Biochemist: The target is the alpha/beta hydrolase fold-3 domain-containing protein from Verticillium longisporum: MGKKPGSEADAHQLRAWFEGFMGNVMRTLPYPEHIHETKIPIQAPDGTIITLHRFATREMAESPTPQPAVLHVHGGGMISSSVSLYAPAIANYVARAGLPFFSVEYRLAPEHPGDGSVTDVYAALGYLSAHAAEWNVDPARLAVMGDSAGGGLAAGAALLA

The starting minibinder is: DDDDDFADEFLSLFDVAIDFLLKAFEAPVDGDDTLEPSGGVTVEVLEDDDDGEVRVLEFKDENGNTVTVILLPRDKPAPLVLVVESPP

Structural biologist: All structures and binding effects here are predicted, not measured, and may be mistaken.

Biochemist: Is binding impaired by the binder replacements p.Phe25Thr, p.Pro77Gly and p.Glu85Arg?

Structural biologist: Yes, severely, the prediction says. Originally, Phe25 nestles among target Pro68, Leu99 and Arg141 through Ala143, Pro77 meets target Ala161, and Glu85 grazes target Ser148. The candidate has no reliable placement. Losing the aromatic ring may matter, but no replacement is isolated.

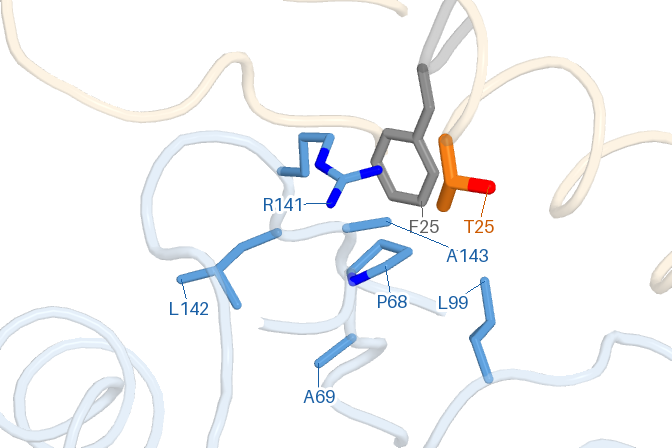
Binder p.Phe25Thr, old side chain gray and new orange, with target residues including Pro68, Leu99 and Leu142 in blue. Dashes in these pictures mark polar contacts in a single prediction; the discussion ignores those that don't recur across predictions.

Biochemist: What does p.Val84Tyr do to binding?

Structural biologist: It weakens predicted binding. Either residue makes backbone hydrogen bonds with target Gly146 and Ser148, but the binder's helix loses contacts with target Met26, Val70 and Leu99. Perhaps the bulkier ring disturbs how the helix sits.

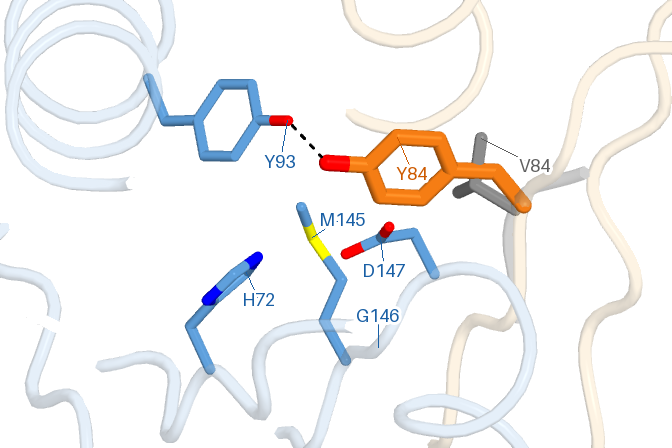
Binder p.Val84Tyr beside target Met145, Gly146 and Asp147.

Biochemist: Compared with the baseline, do p.Asp3Gln, p.Leu11His and p.Leu72His improve binding?

Structural biologist: No, computed binding declines. Gln3 adds target Phe21, but His11 keeps only target Leu29, dropping Asn92, Tyr93 and Arg96. Where Leu72 rests against target Ala158 and Leu159, His72 just brushes Ala158. Polar histidine may substitute poorly for these leucines.

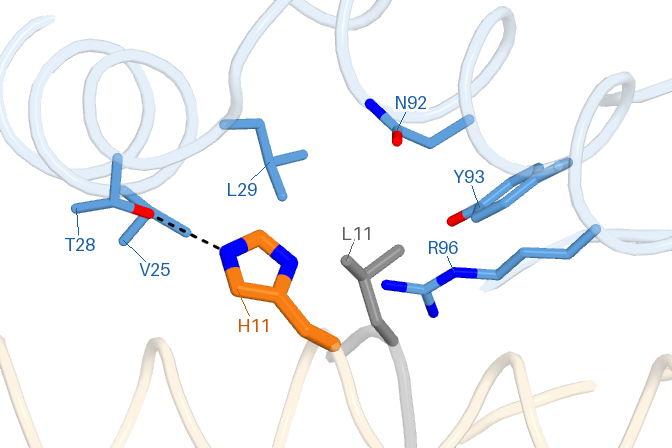
Binder p.Leu11His near target Leu29, Asn92, Tyr93 and Arg96.

Biochemist: Is it true that p.Ala78Tyr leaves binding unaffected?

Structural biologist: Yes, essentially, as modelled. This loop position keeps target Leu125 and Leu142 and trades Ala143 for Ser129, while some helix contacts disappear. There seems to be room for a ring, but no net reward.

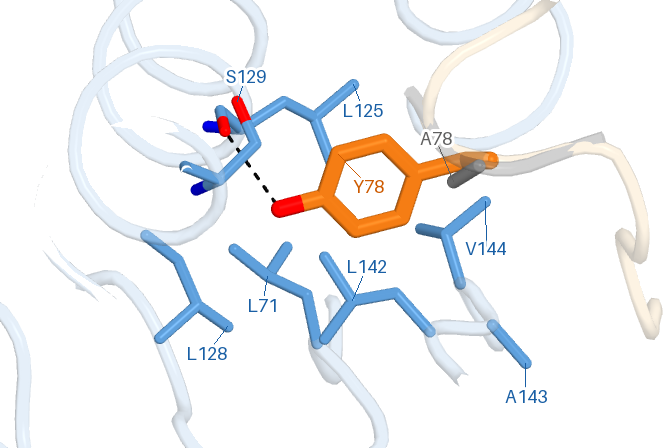
Binder p.Ala78Tyr with target Leu125, Ser129 and Leu142.

Biochemist: Tag the candidate carrying p.Phe6Leu and p.Leu80Phe: better, worse or tie.

Structural biologist: Better, by prediction, so both enter the baseline. Leu6 gives up phenylalanine's contacts with target Phe21, Met22 and Val25, while Phe80 retains the backbone bond to target Val144. Elsewhere, binder Leu21 reaches target Ala143, and binder Glu26 forms a salt bridge with target Arg141. Contacts at the replaced positions don't explain the gain.

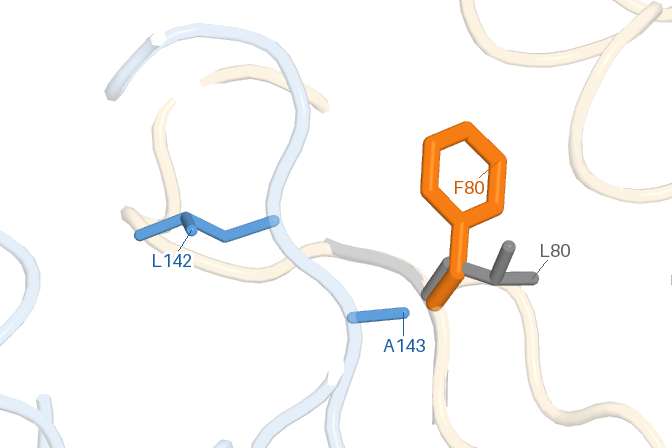
Binder p.Leu80Phe beside target Leu142 and Ala143.

Biochemist: Would p.Phe14Gln bind better or worse than that baseline?

Structural biologist: Better, as computed, and it carries forward. On the helix, Phe14 lies against target Tyr93, Arg96, Ala97 and Met145. Gln14 keeps Tyr93 and hydrogen-bonds to target Arg96 and the Ala89 backbone. Its amide probably satisfies polar groups that a phenyl ring cannot.

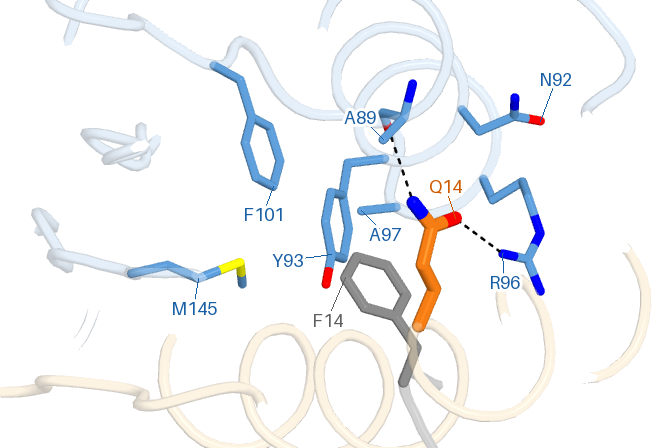
Binder p.Phe14Gln among target Ala89, Tyr93 and Arg96.

Biochemist: Is binding impaired by p.Ile18Val with p.Lys76Phe?

Structural biologist: Yes, predicted binding is impaired. Val18 touches the same target residues as isoleucine: Tyr93, Arg96 and Ala97. Phe76 exchanges lysine's hydrogen bonds to the target backbone at Leu159 and Ala161 for packing against Leu125 and Ser129. The lost bonds or valine's smaller size could be responsible.

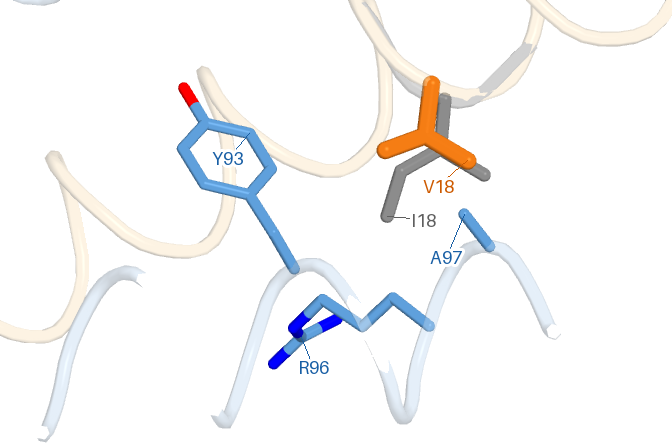
Binder p.Ile18Val facing target Tyr93, Arg96 and Ala97.

Biochemist: What does p.Pro88Thr do to binding?

Structural biologist: Nothing notable; modelled binding holds steady. The binder's terminal proline has no lasting contact, and threonine only skims target Phe21, presumably burying too little surface to matter.

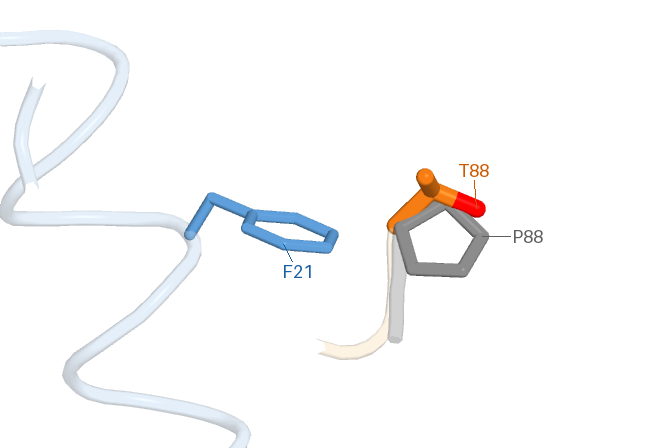
Binder p.Pro88Thr near target Phe21.

Biochemist: Against the baseline, do p.Leu11Ser, p.Phe80Tyr and p.Pro88Ile improve binding?

Structural biologist: No, expected binding declines. Ser11 adds a hydrogen bond to target Arg96 but surrenders leucine's packing against Leu29, Asn92 and Arg96. Tyr80 preserves contacts with target Ala143 and Val144, and Ile88 gains target Phe21. That makes the lost leucine a plausible, unproven cause.

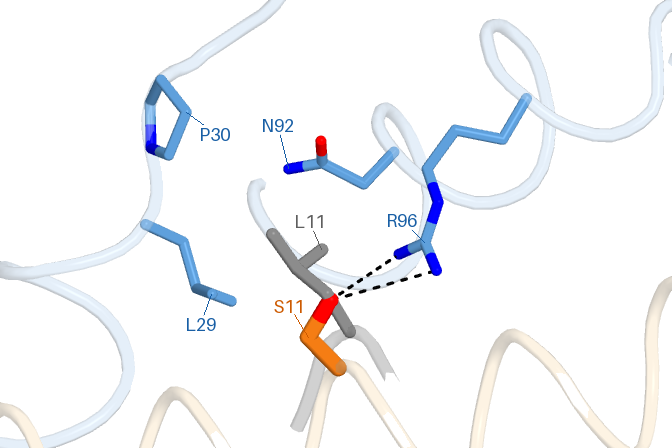
Binder p.Leu11Ser with target Leu29, Asn92 and Arg96.

Biochemist: Is it true that p.Phe10Val leaves binding unaffected?

Structural biologist: No, predicted binding drops sharply. Phe10 spans target Val25, Met26, Leu29 and Ala89, whereas valine reaches only Leu29. Hydrophobicity alone seems insufficient; bridging these target helices apparently takes a large side chain.

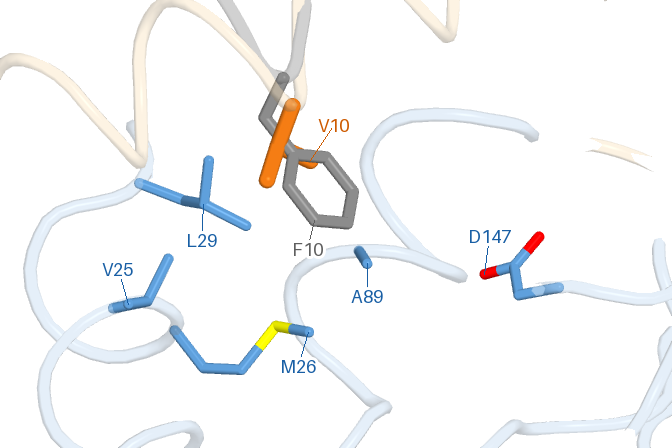
Binder p.Phe10Val amid target Val25, Met26, Leu29 and Ala89.

Biochemist: Better, worse or tie for p.Leu11Gln, p.Gln14Leu and p.Phe80Leu together?

Structural biologist: Worse, by prediction. Gln11 gains a hydrogen bond to target Arg96 but loses Leu29 and Asn92. Leu14 still meets target Tyr93 but cannot make glutamine's side-chain hydrogen bonds. Leu80 keeps phenylalanine's contacts, so suspicion falls on the two helix replacements.

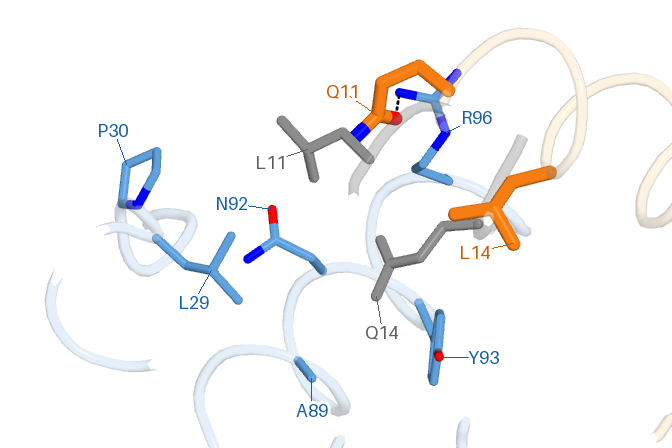
Binder p.Leu11Gln and p.Gln14Leu near target Leu29, Ala89, Tyr93 and Arg96.

Biochemist: Would p.Leu21His with p.Phe25Tyr bind better or worse than the baseline?

Structural biologist: Far worse, as modelled. In the baseline, Leu21 contacts target Val70 and Met145, and Phe25 occupies the patch around target Leu99 and Leu142. No dependable arrangement emerges for the candidate. Both replacements add polar groups, which this largely hydrophobic surface may not accommodate.

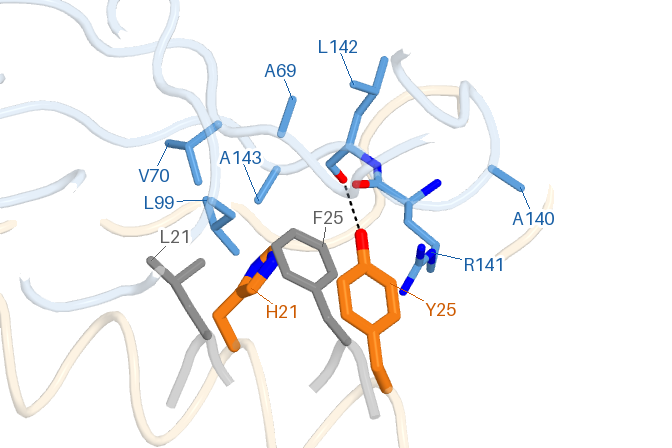
Binder p.Leu21His and p.Phe25Tyr with target Val70, Leu99 and Leu142.

Biochemist: Is binding impaired by p.Leu82Tyr?

Structural biologist: Yes, greatly, in the prediction. Leu82 lies against target Met145 and pairs its backbone with Val144 and Gly146. With tyrosine, the binder shifts, those bonds vanish, and the residue meets target Ala161 instead. The ring probably cannot fit while the strands stay paired.

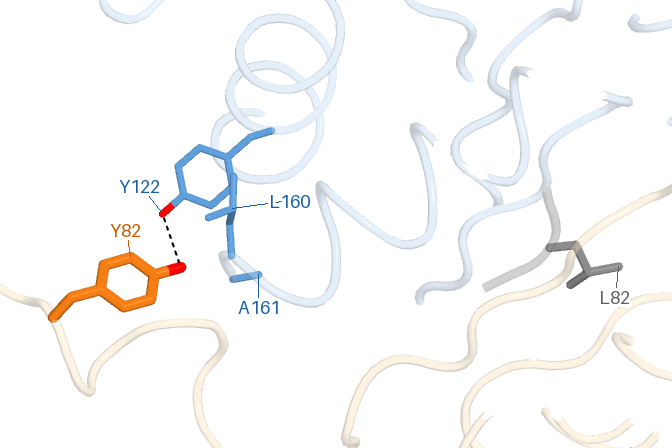
Binder p.Leu82Tyr, with the old binder overlaid on the new pose, near target Tyr122, Leu160 and Ala161.

Biochemist: What does p.Leu21Tyr do to binding?

Structural biologist: It greatly weakens computed binding. Tyr21 keeps target Val70, loses Met145, and adds Leu99, Ala143 and a hydrogen bond to the Arg141 backbone. Meanwhile, the start of the binder's helix loses contacts with target Val25 and Thr28. Accommodating the ring may unseat the helix despite those local gains.

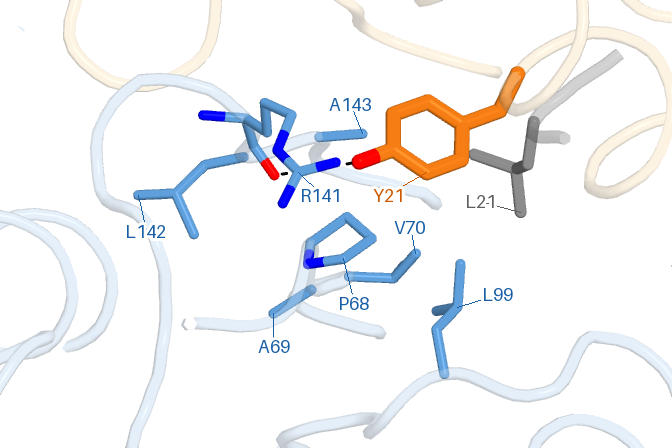
Binder p.Leu21Tyr among target Val70, Leu99, Arg141 and Ala143.

Biochemist: Relative to the baseline, do p.Ile18Leu and p.Pro77Lys improve binding?

Structural biologist: No, predicted binding declines steeply. Leu18 retains target Tyr93 and Ala97 but loses Arg96, and Lys77 lacks proline's contact with target Ala161. Isoleucine's shape or proline's loop rigidity might matter; this candidate cannot separate them.

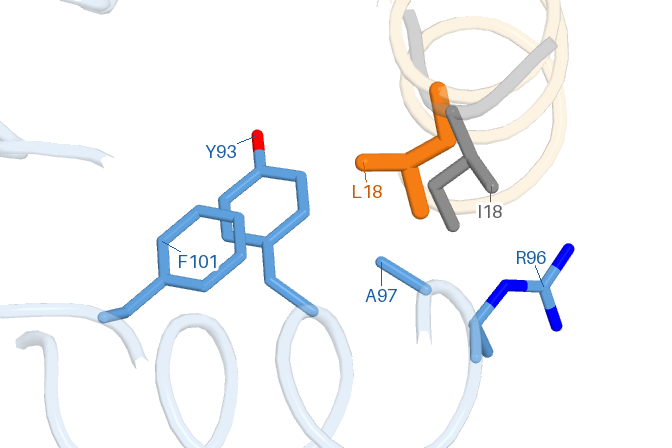
Binder p.Ile18Leu beside target Tyr93, Arg96 and Ala97.

Biochemist: Is it true that p.Asp1Ser, p.Asp3Phe and p.Pro88Phe leave binding unaffected?

Structural biologist: No, modelled binding rises, and all three join the baseline. Position 1 has no stable contact either way. Asp3 touches target Thr28, whereas Phe3 covers target Phe21, Asn24 and Val25. Previously unengaged, position 88 now meets target Phe18, Phe21, Met22 and Val25. Binder Leu6 also gains target Phe21 and Val25. Together, the binder's ends appear to bury this helix's hydrophobic face.

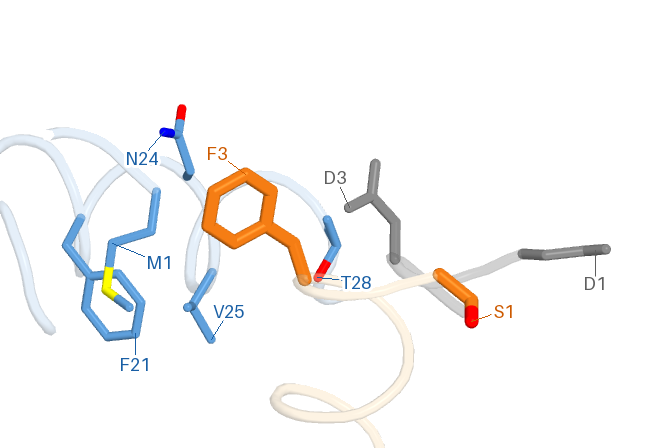
Binder p.Asp3Phe and p.Asp1Ser with target Phe21, Asn24, Val25 and Thr28.

Biochemist: Tag p.Ser86Leu: better, worse or tie.

Structural biologist: A predicted tie, so serine stays. Ser86 grazes target Ser148, while leucine leans on target Asp147. A charged neighbor presumably offers a hydrophobic side chain little benefit.

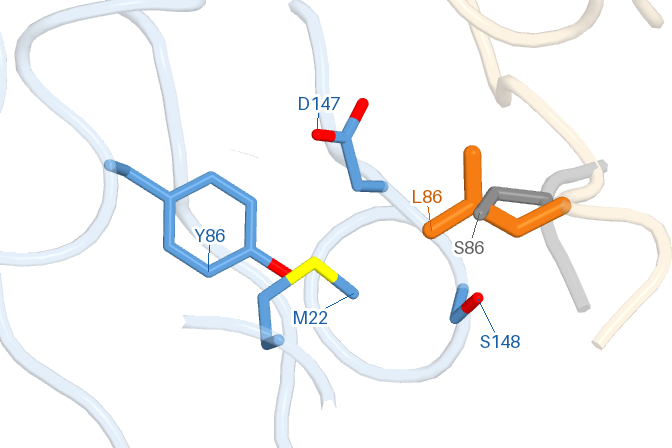
Binder p.Ser86Leu near target Asp147 and Ser148.

Biochemist: Which design is best overall?

Structural biologist: The one carrying p.Asp1Ser, p.Asp3Phe, p.Phe6Leu, p.Phe14Gln, p.Leu80Phe and p.Pro88Phe. It is predicted to bind far better than the start, with a confidently modelled interface. Its sequence is: SDFDDLADEFLSLQDVAIDFLLKAFEAPVDGDDTLEPSGGVTVEVLEDDDDGEVRVLEFKDENGNTVTVILLPRDKPAPFVLVVESPF

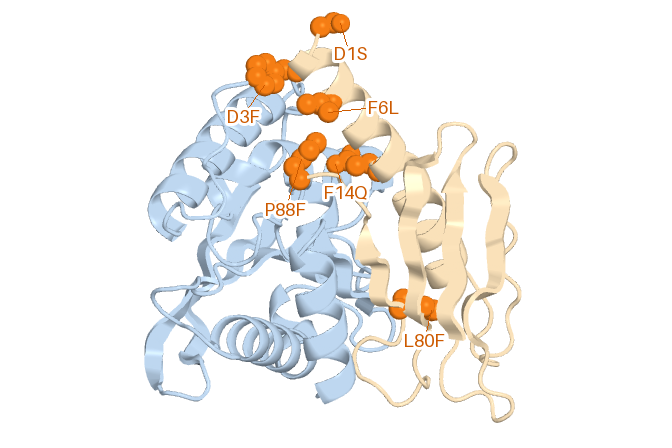
The whole complex, target pale blue and binder pale orange, with side chains that differ from the start as orange spheres.

Biochemist: What does this target want from a binder?

Structural biologist: The predictions favor a strand whose positions 80, 82 and 84 pair with the target backbone at Val144, Gly146 and Ser148, alongside a closely fitting helix. On that binder helix, they favor a large hydrophobe at 10, hydrogen-bonding glutamine at 14 and leucine at 21. Combined replacements suggest, less certainly, keeping binder Leu11, Ile18, Phe25, Leu72, Lys76 and Pro77, and placing phenylalanines at 3 and 88 against target Phe21 and Val25.

They disfavor tyrosine at binder positions 21, 82 and 84, shrinking position 10, and probably polar side chains at 11 and 25. Added bulk looks most useful at the binder's ends, where it can cover hydrophobic target surface without disturbing the paired strand.